Scientist: How does a nanobody grip a surface where greasy methionine, phenylalanine and leucine side chains lie beside glutamates and lysines? That is the problem posed by this DUF1643 domain-containing protein from Gimesia.

The target sequence is MQPIDTSKDTAIFSPCEKYRYILTRRFDPDNDKVCNFIMLNPSTATAEKNDPTVARCCKYAQQWGYGALIVTNIFAYRSTSRKKMKLFVRPTGPENEEYIEAAALKSNLIVCAWGTDGAFMNRGPIVHSEITMFEETHCLEVTKHGHPKHPLYCKGDLKPIPYVGIN

The starting nanobody is EVQLVESGGGLVQAGGFLRLSCELRGSNLDERLSAWFRQAPGKEREFVAGMKSSVYYAEFVKGRFTISRDNAKSTVYLQMSSLKPEDTAIYFCARKFRKIDNGIPYRDIYWGRGTQVTVSS

Colleague: It has to cover the nonpolar patches while leaving the charges with partners or water. All structures and binding changes here are computed predictions, not observations. Numbering runs sequentially along each chain, without an antibody scheme. Each mutant is built on and compared with the reference, the best design so far.

Scientist: What does I104E/Y106L/I109L in CDR3 do?

Colleague: It is predicted to diminish binding sharply. In the starting design, I104 rests against the target's W64, K159 and P160, Y106 against its K33 and N108, and I109 against that same asparagine. The mutant has no reliable pose. A carboxylate may be costly beside tryptophan and proline, but the three mutations cannot be separated.

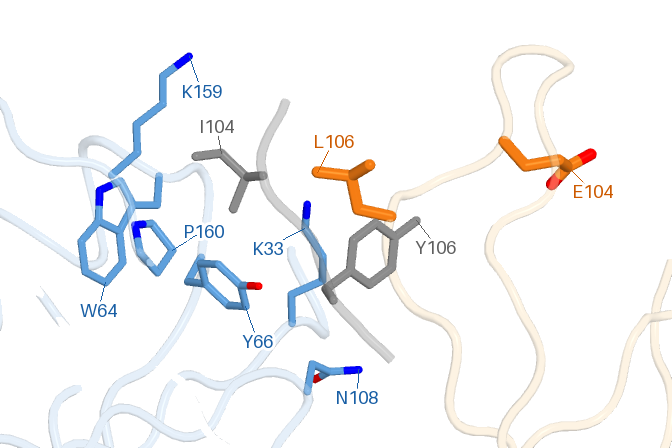
I104E and Y106L laid onto the earlier pose near target W64, K159, K33 and N108, with old side chains gray, new ones orange and target residues blue. These views use one predicted model apiece and draw its polar contacts as dashes; only those that persist from model to model count as bonds in the text.

Scientist: And L33M/K52M/Y106W, with a mutation in each CDR?

Colleague: Expect a much weaker binder, with no dependable placement. The binder's L33 normally contacts target F134, while K52 only grazes target residues T132 to E135. The mutant makes the first more flexible, removes the second's charge and enlarges the ring at 106. Any of these could matter.

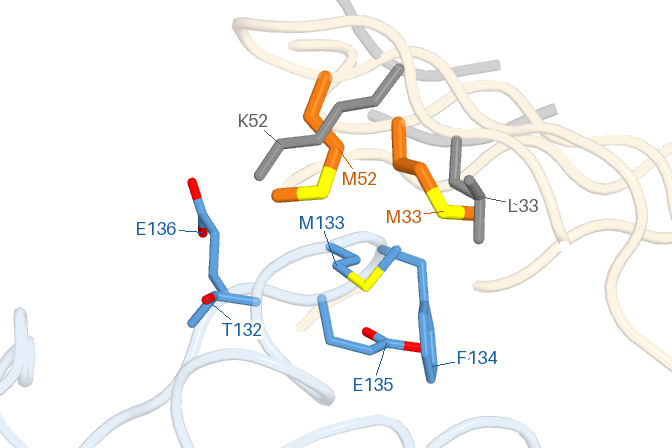
K52M and L33M beside target residues T132 to E136.

Scientist: What about Y56S alone, in CDR2?

Colleague: That is predicted to diminish binding. Like tyrosine, serine touches target M133 and hydrogen-bonds to its backbone. A few packing contacts appear elsewhere, but the binder's K96 and R107 lose hydrogen bonds to the target backbone, and R107 loses its salt bridge to target E136. Perhaps so small a side chain lets the interface settle less favorably.

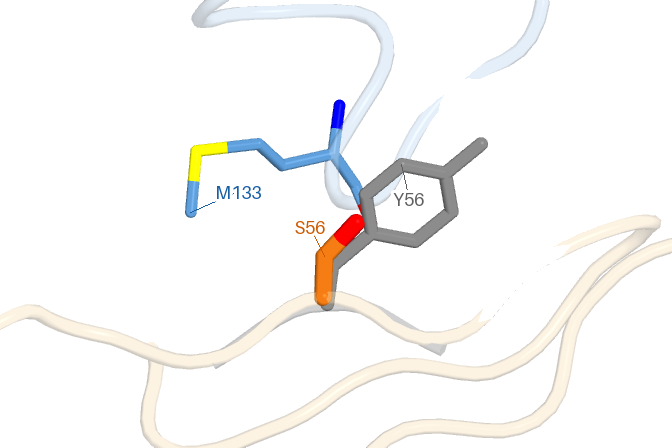
Y56S at target M133, with the old binder laid onto the new pose.

Scientist: Back in CDR3, how does D101K/P105L/Y106Q fare?

Colleague: It is expected to be a far weaker binder, and its pose is unresolved. The binder's D101 forms a salt bridge with target K33, so lysine would replace attraction with repulsion. The mutant also gives up the ring at 106 and P105, which scarcely touches the target but may stiffen the loop. No single cause stands out.

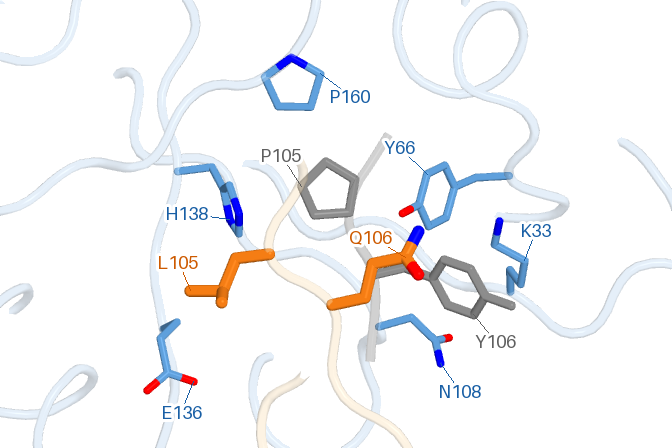
P105L and Y106Q near target K33, Y66, N108 and P160.

Scientist: Take R32I/L33D in CDR1, together with Y106L.

Colleague: Again the mutations are predicted to diminish binding greatly, leaving no credible pose. Isoleucine cannot make R32's salt bridge to target E136, and aspartate would put a charge where L33 meets target F134. Both look unfavorable, though position 106 changes too.

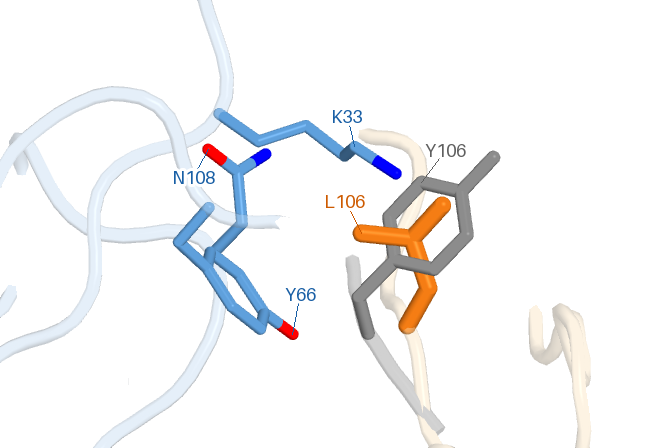
Y106L near target K33, Y66 and N108.

Scientist: What happens with only Y106R?

Colleague: This mutant is expected to be a much weaker binder. Tyrosine lies against target K33 and N108, whereas arginine yields no trustworthy complex. A positive charge beside that lysine is a plausible problem, as is losing the ring.

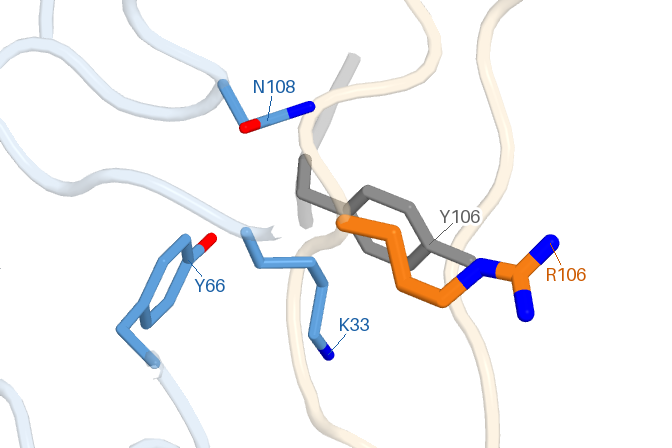
Y106R laid onto the earlier pose at target K33, Y66 and N108.

Scientist: And Y106L by itself?

Colleague: It too is predicted to diminish binding severely, with no settled pose. Leucine is neutral, so repulsion cannot be the whole story. Tyrosine's flat ring or its hydroxyl seems to matter beside target K33 and N108. This mutation could be enough to account for both earlier combinations containing it.

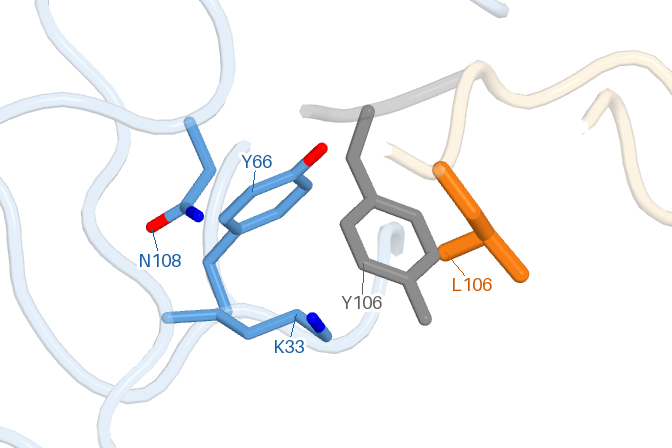
Y106L alongside target K33, Y66 and N108.

Scientist: What does leucine do in CDR2, as Y56L?

Colleague: It is predicted to boost binding, and becomes the reference. The hydrogen bond to the backbone of target M133 goes, but leucine contacts both M133 and neighboring F134. The binder's N102 also gains a backbone hydrogen bond to target K159. Since serine keeps the M133 bond and fares worse, nonpolar fit appears to count for more here.

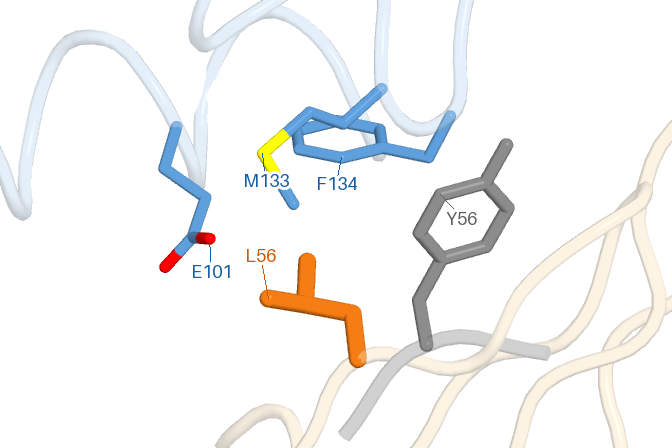
Y56L near target E101, M133 and F134.

Scientist: With L56 in place, what about R98Y in CDR3?

Colleague: The prediction is a weaker binder. R98 has no lasting target contact, while tyrosine hydrogen-bonds to target H138, and the binder's L33 and P105 gain contacts. However, I104 leaves target P160, and R107 loses its hydrogen bond to the backbone of target F134. These losses may outweigh the gains, but the contacts alone do not settle it.

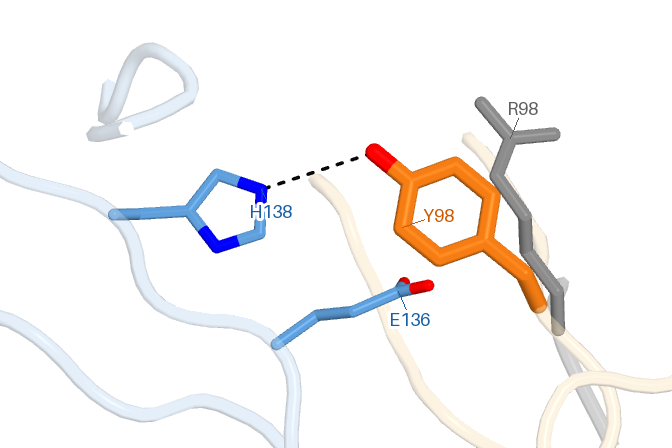
R98Y near target E136 and H138.

Scientist: Does K52R in CDR2 change anything?

Colleague: Predicted binding is essentially unchanged, so the reference stays. Both side chains lie against target F134. Arginine adds a salt bridge to target E136, and the binder's P105 now touches target H138. A surface salt bridge may barely repay the cost of stripping water from its charges.

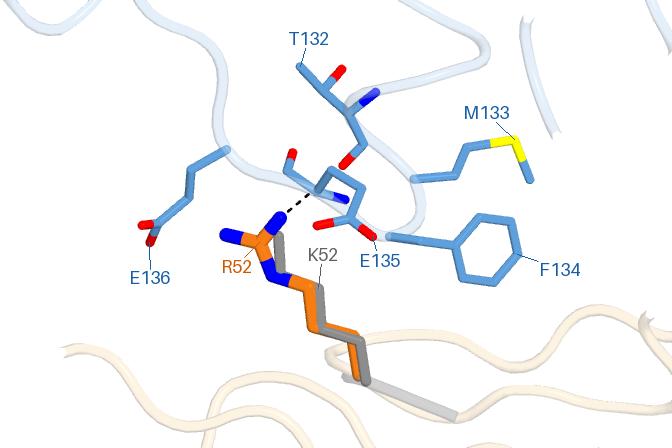
K52R beside target residues T132 to E136.

Scientist: How about L56T/R107Y/I109L, across CDR2 and CDR3?

Colleague: This one is expected to be a far stronger binder, and it is the new reference. R107 makes salt bridges to target E135 and E136. Tyrosine gives those up but keeps the backbone hydrogen bonds with target N108, lies against target N108, E136 and H138, and hydrogen-bonds to E136. T56 retains target M133 but not F134, and the binder's L109 only brushes target L105.

The pose also shifts. The binder's L33 meets target F134, its framework F47 meets target M133, and its P105 backbone bonds to target Y66, while D101 loses its salt bridge to target K33. The ring's broad fit is an attractive explanation, but the gain belongs to the three mutations together.

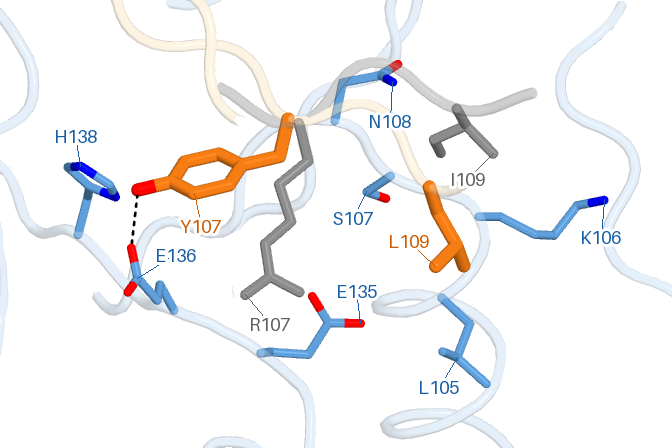
R107Y and I109L near target L105, N108, E136 and H138.

Scientist: From there, what does K52R/T56L/Y107G give?

Colleague: A much weaker binder is predicted, without a convincing pose. In the reference, K52 hydrogen-bonds to the backbone of target T132 and E135, and T56 touches target M133. Glycine removes the whole ring at 107 and loosens a backbone that pairs with target N108. That is the likeliest cause, as R52 and L56 are tolerated earlier, though before the pose shifts.

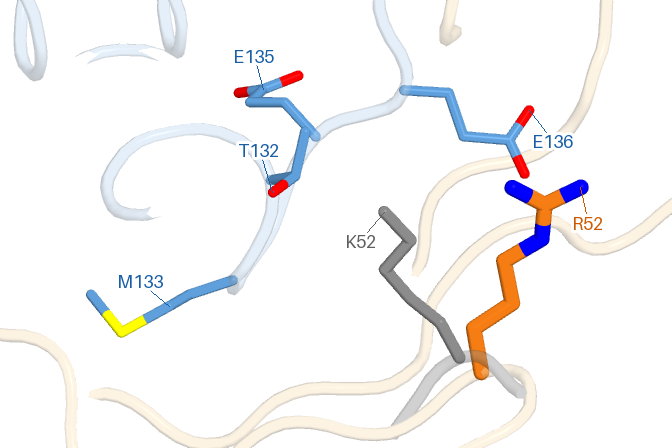
K52R laid onto the earlier pose near target T132, M133, E135 and E136.

Scientist: And R32H/T56M/N102E?

Colleague: Together they are predicted to diminish binding. Histidine still touches target E136 but loses the salt bridge, methionine keeps the contact with target M133, and E102 lacks N102's backbone bond to target K159. Target F134 gains neighbors, while framework F37 leaves target L105. The lost polar links may matter, but none is isolated.

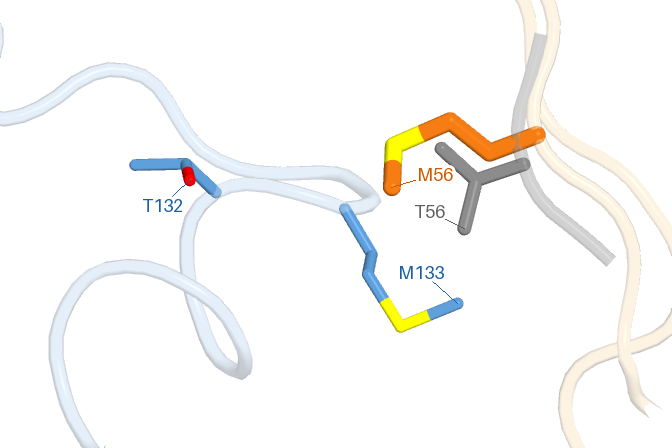
T56M beside target T132 and M133.

Scientist: What about G103A/I104V/D108E in CDR3?

Colleague: Binding is expected to stay about level, and the mutant is not carried forward. Valine keeps isoleucine's contacts with target W64 and K159 and reaches target P160, which the binder's P105 lets go. Binder positions 103 and 108 hardly touch the target before or after. The loop seems to accept these conservative swaps.

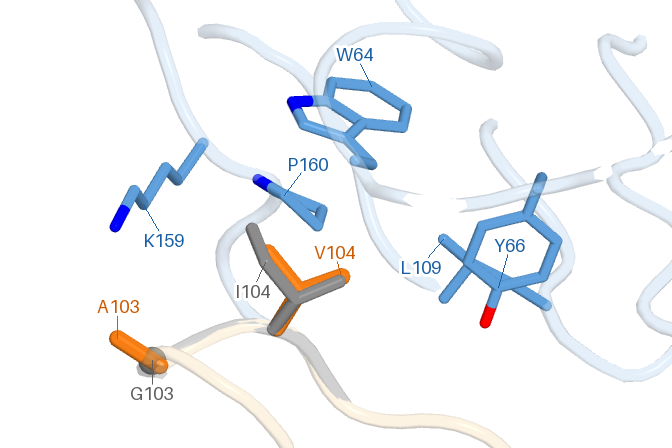
I104V and G103A near target W64, K159 and P160.

Scientist: What if only a hydroxyl goes, with Y106F?

Colleague: No real change in binding is predicted, so the reference keeps tyrosine. Phenylalanine still lies against target K33 and Y66, and trades target N108 for G65. The binder's D108 picks up a salt bridge to target K33 and a hydrogen bond to target N108. Set against leucine and arginine in the starting design, this suggests that the ring matters more than the hydroxyl.

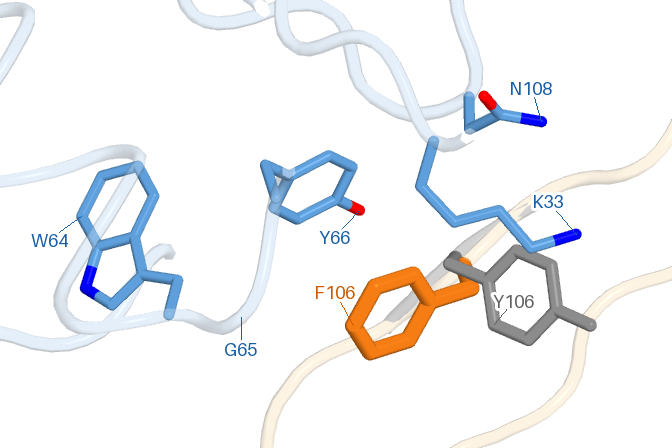
Y106F among target K33, G65, Y66 and N108.

Scientist: How does R32Y/N102D/Y106L do?

Colleague: It is expected to be a far weaker binder, with no reliable pose. Tyrosine cannot keep R32's salt bridge to target E136, and aspartate adds a charge where N102 bonds to target K159. Leucine removes the ring from target K33, Y66 and N108, which may suffice given its earlier effect alone.

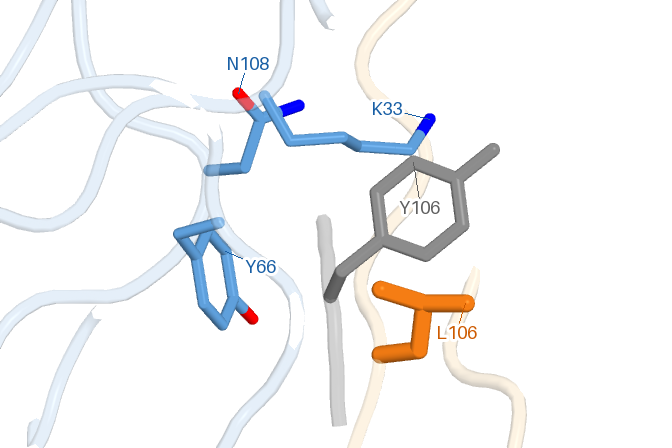
Y106L next to target K33, Y66 and N108.

Scientist: And K96L, at the base of CDR3?

Colleague: That single mutation is predicted to diminish binding drastically. K96 forms a salt bridge with target E135, and with leucine no clear pose emerges. The glutamate would probably be covered without a compensating charge. Unlike the bridge added by K52R, this one appears central.

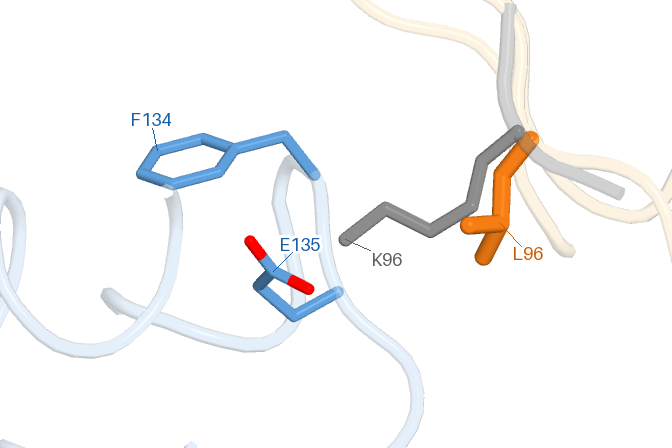
K96L laid onto the earlier pose at target F134 and E135.

Scientist: Which design comes out best overall?

Colleague: The one carrying Y56T/R107Y/I109L relative to the start, reached by way of Y56L. It is expected to be a much stronger binder than the starting nanobody, and its interface is predicted with confidence.

Its sequence is EVQLVESGGGLVQAGGFLRLSCELRGSNLDERLSAWFRQAPGKEREFVAGMKSSVTYAEFVKGRFTISRDNAKSTVYLQMSSLKPEDTAIYFCARKFRKIDNGIPYYDLYWGRGTQVTVSS

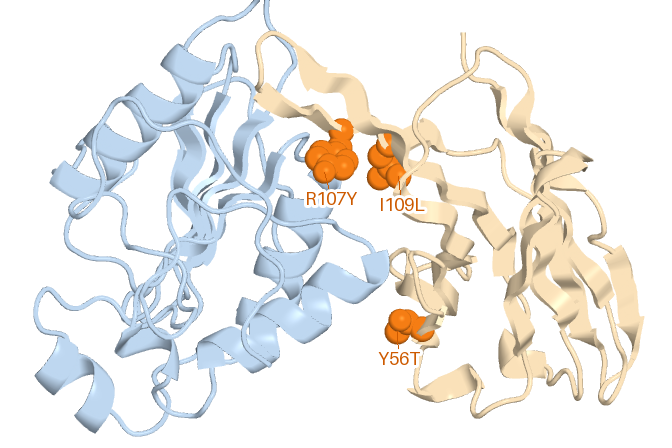
The whole final complex, with the target pale blue, the binder pale orange and side chains that differ from the start as orange spheres.

Scientist: So what does this target want from a binder?

Colleague: The predictions favor nonpolar cover for target M133, F134 and L105, supplied by the binder's L33, F37 and F47 along with position 56. Leucine helps there on its own, and threonine works in the best combination. At the acidic edge, they favor K96 opposite target E135 and, less certainly, R32 opposite target E136, with K52 bonding to the nearby target backbone.

Further along CDR3, they favor isoleucine or valine at 104 against target W64, and tyrosine or phenylalanine at 106 against target K33 and Y66. Tyrosine at 107 lies over target E136 and H138 while its backbone pairs with target N108, though its benefit appears only alongside T56 and L109.

Avoid leucine or arginine at 106, leucine at 96, serine at 56 and tyrosine at 98. Charges at 33 or 104 and glycine at 107 are suspect, but appear only in combinations. An extra hydrogen bond or salt bridge does not by itself promise stronger predicted binding, so keep the aromatic rings and the lysine facing target E135 first.